The target was a DUF503 domain-containing protein from Desulfurobacteriaceae: MAAAIGFLEVHLRIPEAHSLKEKRGVVKRIIERLKNKFNVSVSEIGEQDKWQSSVIGVVTIASSKKVVDATLEKVVVYIEDLYPGKVINYYKEIF

The starting antibody Fv, with heavy (HC) and light (LC) chains each numbered sequentially, was: VH: QVQLVQSGAEVKKPGASVKVSCKAFGYTFTDFVMHWVRQAPGQGLEWVGWIIPESGLTNYAQKFQGRVTMTRDTSISTAYMELSRLRSDDTAVYYCARGISFDKNSQIWGQGTMVTVSS VL: DIQMTQSPSSVSASVGDRVTIACRASESIDLNLNWYQQRPGKAPQLLIYAASLLDSGVPSRFSGSGSGTDFTLTINSLQPEDFATYYCQQTAGGIYTFGGGTKLEIK

A model of the two together, with the target as the first chain:
Amino acid sequence: MAAAIGFLEVHLRIPEAHSLKEKRGVVKRIIERLKNKFNVSVSEIGEQDKWQSSVIGVVTIASSKKVVDATLEKVVVYIEDLYPGKVINYYKEIF
Amino acid sequence: QVQLVQSGAEVKKPGASVKVSCKAFGYTFTDFVMHWVRQAPGQGLEWVGWIIPESGLTNYAQKFQGRVTMTRDTSISTAYMELSRLRSDDTAVYYCARGISFDKNSQIWGQGTMVTVSS
Amino acid sequence: DIQMTQSPSSVSASVGDRVTIACRASESIDLNLNWYQQRPGKAPQLLIYAASLLDSGVPSRFSGSGSGTDFTLTINSLQPEDFATYYCQQTAGGIYTFGGGTKLEIK
Repeated sequence: MAAAIGFLEVHLRIPEAHSLKEKRGVVKRIIERLKNKFNVSVSEIGEQDKWQSSVIGVVTIASSKKVVDATLEKVVVYIEDLYPGKVINYYKEIF
Repeated sequence: QVQLVQSGAEVKKPGASVKVSCKAFGYTFTDFVMHWVRQAPGQGLEWVGWIIPESGLTNYAQKFQGRVTMTRDTSISTAYMELSRLRSDDTAVYYCARGISFDKNSQIWGQGTMVTVSS
Repeated sequence: DIQMTQSPSSVSASVGDRVTIACRASESIDLNLNWYQQRPGKAPQLLIYAASLLDSGVPSRFSGSGSGTDFTLTINSLQPEDFATYYCQQTAGGIYTFGGGTKLEIK
């Protein structure tokens, strides 16, 4: 029985941010909430110096692809529920 | 312990406004989006809009643009929905609902507030 | 706003039956679809989110499928408590549109 690894890349638009500090506050809150709610490793992996956009990377591991897939989809739903309309798209890959 | 408690029933005349409150208990109010949903007697569910309590940002269904205003007071963990220029077809039960938390009860609904608009 | 068309508007079935309810979106919503159950006189309860993920505590006889524009809710082996009204809801783009509902009645 092999372990499954999941990667999730979430692309965000934060049009209400009027400074890098405001954008970082939103992103930090998302990252902290994800770490507390899910068994994931997460960080901002792109557009770190943009005021109104961000790319968040999420990684998780489990004993089956089904569990990994469900976890990553729950992460996306959680972000959408926390900040509706901010997720532009996402990319998911399971190994 | 987690619950949403709404203000009491309202009876209004056409042309008036109504403001419904929704007070949150047992969770961090600013951590979740708040939705408003209505249901006319014998009819289906209709999404009115949402508010993000942390920022005050809102989004409304197209049908309600220009007539609805959603606000909140984070100091008392309370969300508000105000609907103006009321018509008889605004008669409905109005619910607040908290976004998904992935706990045992992932989404929490208020008890509903009946708003009756009659001449 | 995206329009949601739900069919049938009502269905009669017996305990133990299998029932399928359909929901169609006016444009692609990917997997952004929830299903709710509402018993008479009660607030709605979430059953399924992200098209196919069961909410906590929901019996395994409920399942959801579909993506894009066409979605189904299936209830296997109906129980007496399943006679209720069911709603789909699209959740794409920060807009949350309900379908018209399907009333599931005892035959």

Nothing was measured in an assay; all structures and effects on binding were a model's predictions.

The first round changed LC Leu53 to Phe in CDR-L2. The starting design could not be placed reliably on the target, so the leucine had no assignable partners. The variant's predicted affinity increased, and it became the template, the design on which further replacements were made. Phe53 lay against target Asp69, Ala70 and Glu73, where its broad ring probably covered the helical surface better than leucine could.

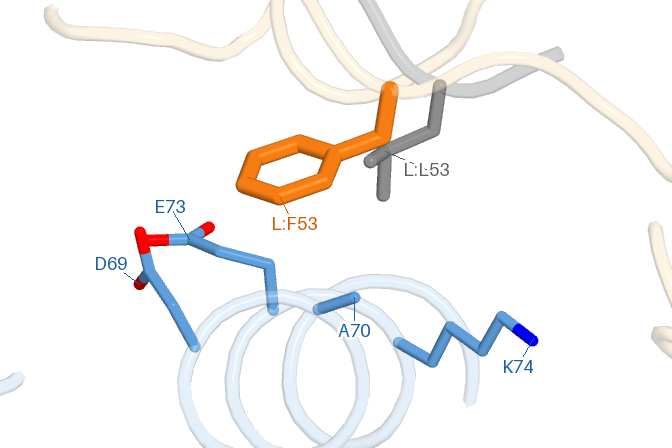
LC Leu53 to Phe beside target Asp69, Ala70, Glu73 and Lys74, with the old side chain gray, the new one orange and target residues blue. Only one of the repeated predictions is pictured each time, with dashes for its possible hydrogen bonds; the text goes by what most predictions agree on, which may be fewer bonds.

The second round changed HC Leu57 to Glu in CDR-H2, where the leucine only grazed target Lys86. The replacement appeared beneficial to modelled binding and was kept. Glu57 formed a salt bridge with that loop lysine, although it also approached target Glu16. The attraction presumably outweighed the repulsion between the two acids.

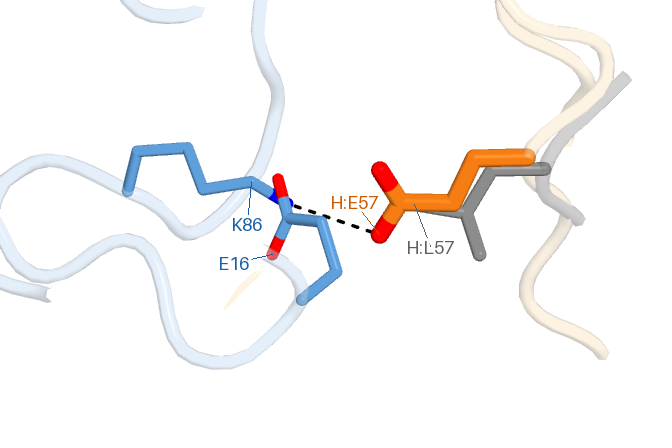
HC Leu57 to Glu, with target Glu16 and Lys86.

Next came HC Phe102 to Val in CDR-H3, where the ring rested on target Lys74, Val77 and Tyr78. The takeaway was that predicted binding deteriorated, so Phe102 stayed. Valine reached only Tyr78, and the backbone of neighbouring HC Ser101 lost its hydrogen bond to target Lys37. A short, branched side chain was apparently unable to span successive turns of the helix.

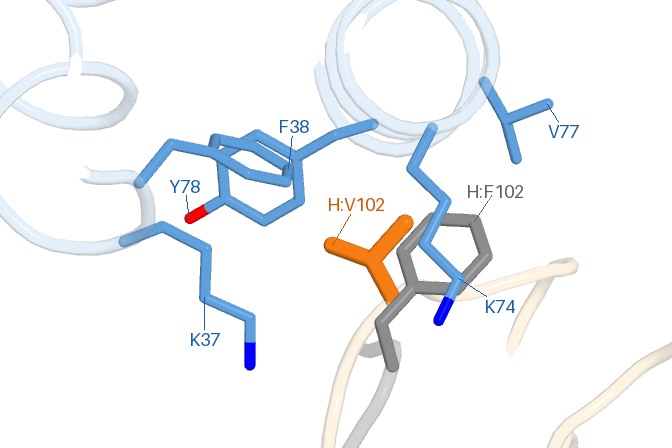
HC Phe102 to Val among target Lys37, Lys74, Val77 and Tyr78.

Round four changed HC Val33 to Lys in CDR-H1. The valine touched target Asp81 and Pro84 and shared a backbone-to-backbone hydrogen bond with Asp81. The variant lost much of its computed affinity and was set aside. No dependable binding arrangement emerged, possibly because a long, charged side chain could not be accommodated where the two backbones ran so close.

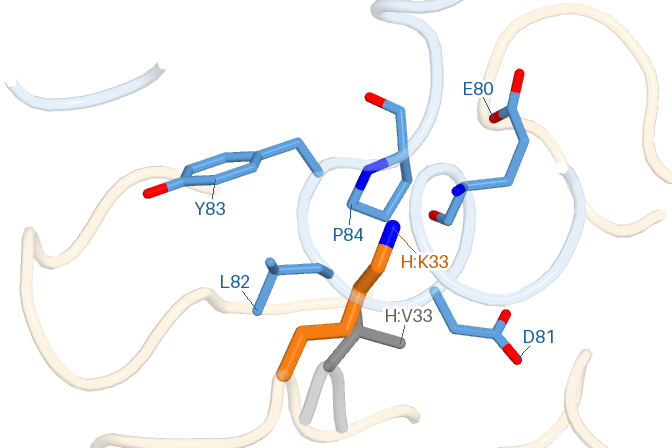
HC Val33 to Lys, laid onto the template's pose near target Asp81, Leu82 and Pro84.

Round five changed HC Ile100 to Lys in CDR-H3. The isoleucine contacted target Val77 and made a backbone hydrogen bond to target Asp81. As far as predicted binding went, the replacement was detrimental, and the template stood. Lys100 merely brushed Asp81, forming no salt bridge. HC Phe102 gained contact with target Phe38, but HC Ser101 lost its bond to target Lys37. The lysine seemed to give up nonpolar packing without earning a charge pair in return.

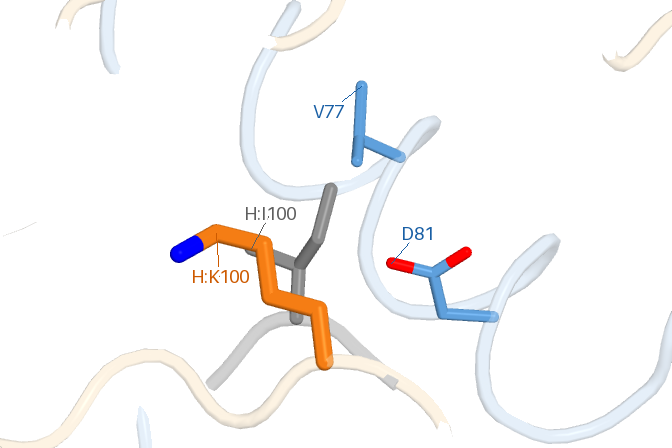
HC Ile100 to Lys, with target Val77 and Asp81.

Round six changed LC Asn32 to Phe, at a CDR-L1 position that had no consistent partner on the target. The variant's modelled affinity increased greatly, and it became the template. Phe32 settled on target Val76, Val77 and Glu80, while LC Asp30 gained packing and a hydrogen bond with target Tyr90. HC Val33 exchanged target Asp81 for Leu82 as a packing partner, and HC Phe102 and LC Tyr49 lost touch with target Lys74. The likeliest source of the gain was burial of the two valines, a hydrophobic patch poorly served by a small polar amide.

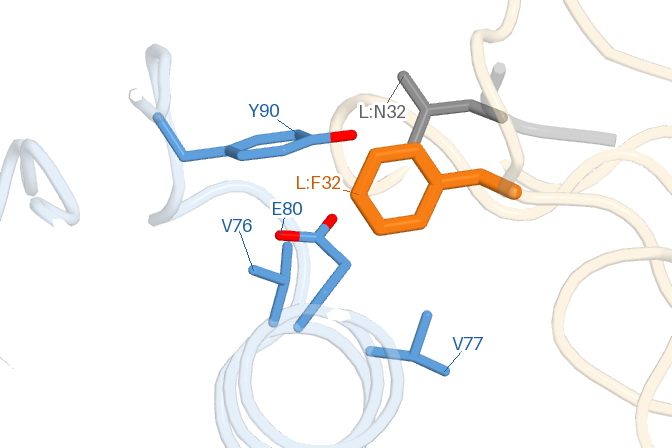
LC Asn32 to Phe beside target Val76, Val77, Glu80 and Tyr90.

The seventh round changed HC Ile52 to Tyr in CDR-H2, where the isoleucine sat against target Pro84. In the model this appeared strongly detrimental to binding, and it was not kept. Tyr52 hydrogen-bonded to target Arg29 and Tyr83 and leaned on the latter, but left Pro84, while HC Val33 lost target Leu82. The larger side chain probably disturbed a close nonpolar fit that the added hydrogen bonds could not replace.

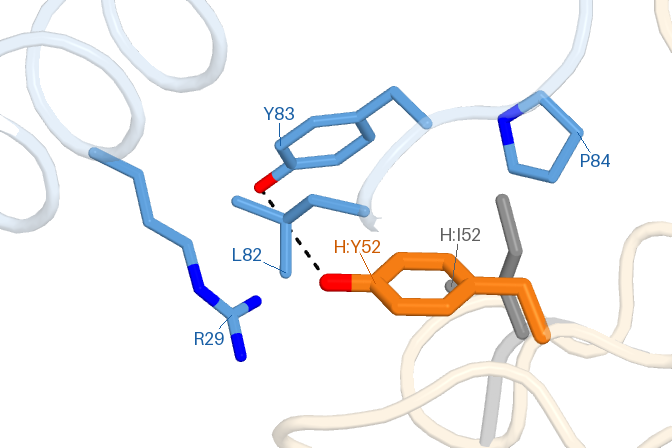
HC Ile52 to Tyr, with target Arg29, Leu82, Tyr83 and Pro84.

Round eight combined HC Trp50 to Phe in CDR-H2 with HC Asp103 to Trp in CDR-H3. Trp50 had touched target Pro84, and Asp103 had formed a salt bridge with target Lys37. The double variant suffered a large loss of predicted affinity and was dropped. It could not be positioned with confidence. Reduced cover of the proline, removal of the charge pair or crowding by the new tryptophan might each have contributed, but their effects could not be separated.

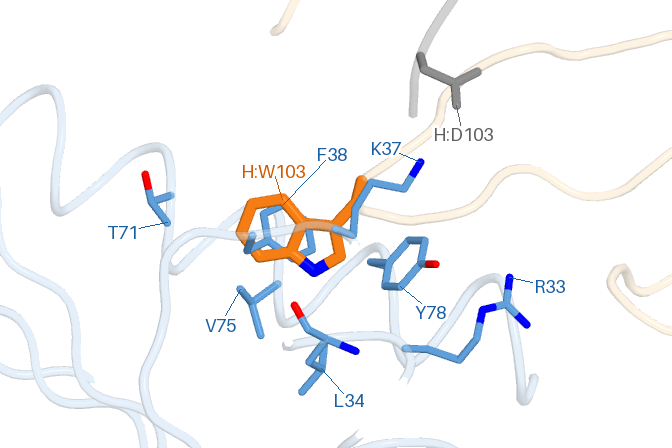
HC Asp103 to Trp, laid onto the template's pose near target Arg33, Lys37, Phe38 and Tyr78.

Round nine changed LC Gly94 to Ser in CDR-L3, where the glycine backbone hydrogen-bonded to target Glu80. For computed binding, the replacement was severely detrimental, and glycine remained. The model found no reliable placement for the variant. Glycine permits backbone angles and close approaches that other residues resist, so even serine may have distorted the loop or crowded the target.

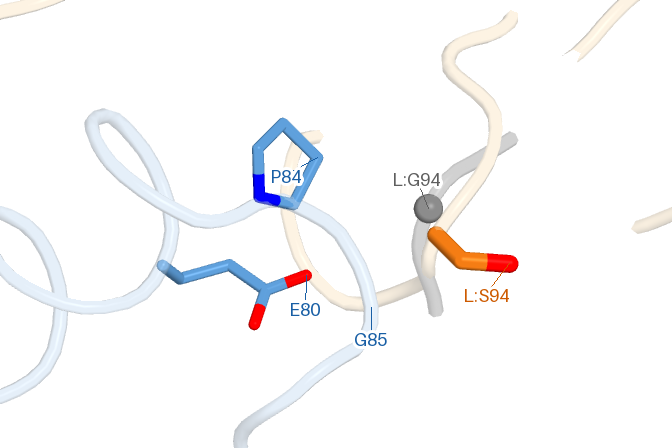
LC Gly94 to Ser, laid onto the template's pose near target Glu80, Pro84 and Gly85.

Round ten changed LC Phe53 to Tyr. In the current template the phenylalanine lay on target Ala70, Glu73 and Lys74. Predicted affinity decreased sharply, so Phe53 was retained. Tyr53 touched target Asp69, Ala70 and Glu73 and hydrogen-bonded to Asp69. Elsewhere, LC Asp30 lost its hydrogen bond to target Tyr90, while packing contacts were both gained and lost. The hydroxyl may have shifted the whole Fv, but the contacts did not explain so large a penalty.

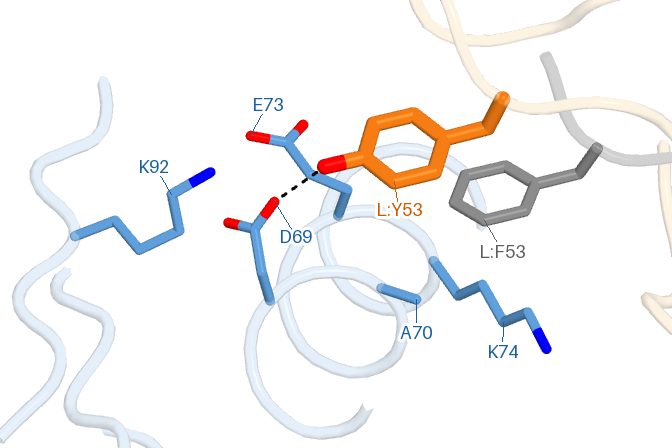
LC Phe53 to Tyr beside target Asp69, Ala70, Glu73 and Lys74.

Round eleven changed HC Glu54 to Asp in CDR-H2. The glutamate lay along target Arg29 and formed a salt bridge with it. The replacement appeared inconsequential for predicted binding, and the template was unchanged. The shorter acid scarcely reached Arg29, suggesting that the bridge had been worth little, as is common for charge pairs that compete with water.

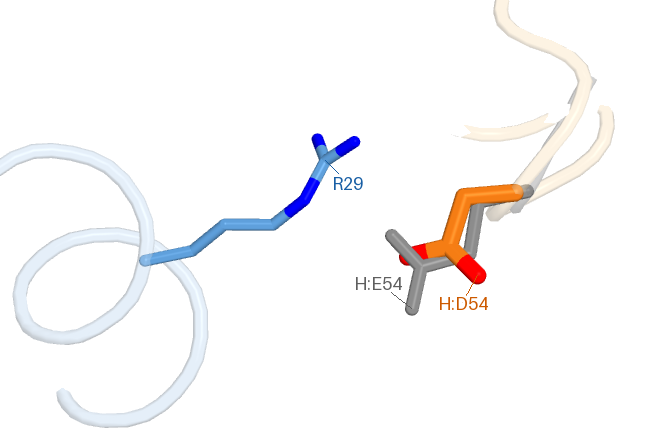
HC Glu54 to Asp, with target Arg29.

Round twelve paired HC Ile100 to Leu in CDR-H3 with LC Asp30 to Arg in CDR-L1. Ile100 now met target Asp81 through packing and a backbone hydrogen bond, while Asp30 touched and hydrogen-bonded to target Tyr90. The upshot was that modelled binding improved, and both replacements entered the template. Leu100 preserved the isoleucine's contacts. Arg30 lay against Tyr90 and hydrogen-bonded to its backbone and to target Asn89, and LC Phe32 also reached Tyr90. Arginine's length and hydrogen-bond donors plausibly suited this strand, although neither replacement was tested alone.

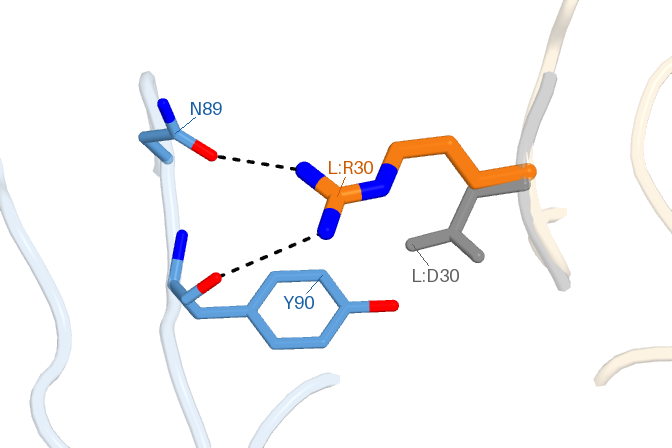
LC Asp30 to Arg beside target Asn89 and Tyr90.

Round thirteen changed LC Arg30 to Lys, replacing the residue that engaged target Asn89 and Tyr90. The variant roughly kept its predicted affinity, and arginine stayed in the template. Lys30 retained the hydrogen bond to Asn89 and the packing against Tyr90, but not the bond to the tyrosine's backbone, which therefore seemed dispensable.

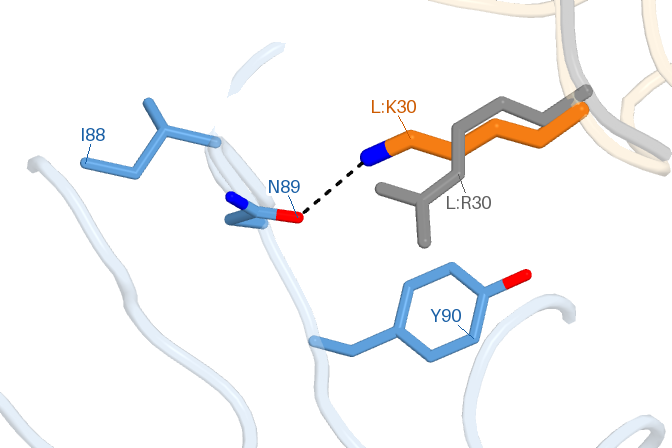
LC Arg30 to Lys, with target Ile88, Asn89 and Tyr90.

Round fourteen joined HC Glu57 to Tyr with LC Arg30 to Ile. Glu57 had paired with target Lys86 while touching target Glu16, and Arg30 had bonded to target Asn89 and Tyr90. In terms of expected binding, the combination was highly detrimental, and it was discarded. Only the packing against Glu16 and Tyr90 survived at these positions. HC Thr30, Asp31 and Ile52 also lost interactions with target Arg29, Arg33 and Pro84, respectively. Removing polar anchors from both chains probably loosened the wider interface, though neither replacement could be singled out.

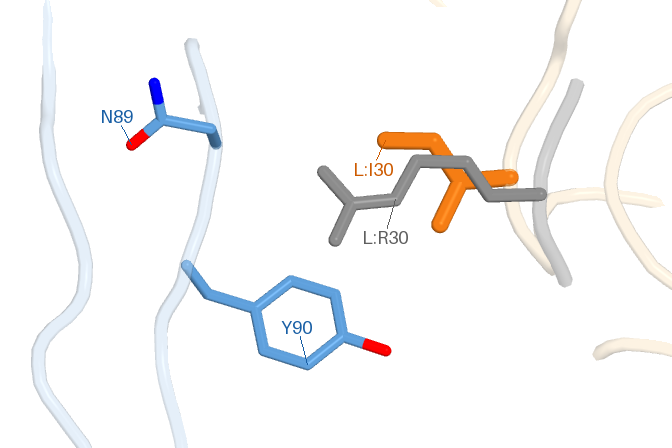
LC Arg30 to Ile beside target Asn89 and Tyr90.

Round fifteen changed HC Ser101 to Trp in CDR-H3, where the serine backbone hydrogen-bonded to target Lys37. The variant's computed affinity decreased, and serine was retained. Trp101 rested on target Tyr78, but the bond to Lys37 was gone. Accommodating the indole may have displaced the loop, costing more than the new packing supplied.

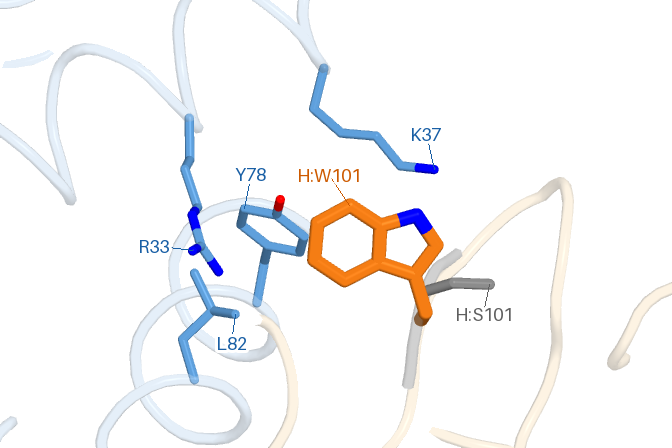
HC Ser101 to Trp among target Arg33, Lys37, Tyr78 and Leu82.

The best design overall was the template from round twelve, predicted to bind far better than the start. It carried HC Leu57 to Glu, HC Ile100 to Leu, LC Asp30 to Arg, LC Asn32 to Phe and LC Leu53 to Phe.

Its sequence was: VH: QVQLVQSGAEVKKPGASVKVSCKAFGYTFTDFVMHWVRQAPGQGLEWVGWIIPESGETNYAQKFQGRVTMTRDTSISTAYMELSRLRSDDTAVYYCARGLSFDKNSQIWGQGTMVTVSS VL: DIQMTQSPSSVSASVGDRVTIACRASESIRLFLNWYQQRPGKAPQLLIYAASFLDSGVPSRFSGSGSGTDFTLTINSLQPEDFATYYCQQTAGGIYTFGGGTKLEIK

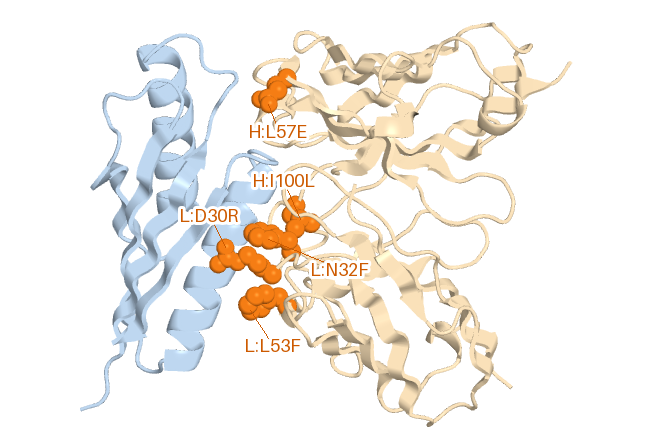
The final complex, with the target pale blue, the binder pale orange and side chains that differ from the start as orange spheres.

Taken together, the predictions favored a binder that covered the target's helical surface from Ala70 to Glu80 with nonpolar rings. Phenylalanine at LC 32, over target Val76 and Val77, brought the largest gain, and it was also preferred at LC 53 and HC 102. Around target Asp81 and Pro84, the favored arrangement was a close hydrophobic fit from HC Val33, Trp50 and Ile52, with leucine or isoleucine at HC 100. Glycine at LC 94 and serine at HC 101 suited positions that met the target through their backbones. Among polar contacts, the predictions favored glutamate at HC 57 facing target Lys86 and, less certainly because of paired replacements, aspartate at HC 103 facing target Lys37 and arginine or lysine at LC 30 beside target Asn89 and Tyr90. Either acid served at HC 54.

The predictions disfavored lysine at HC 33 or 100, a small side chain at HC 102, added bulk at LC 94 or HC 101, and tyrosine at HC 52 or LC 53, even though both tyrosines formed new hydrogen bonds with the target.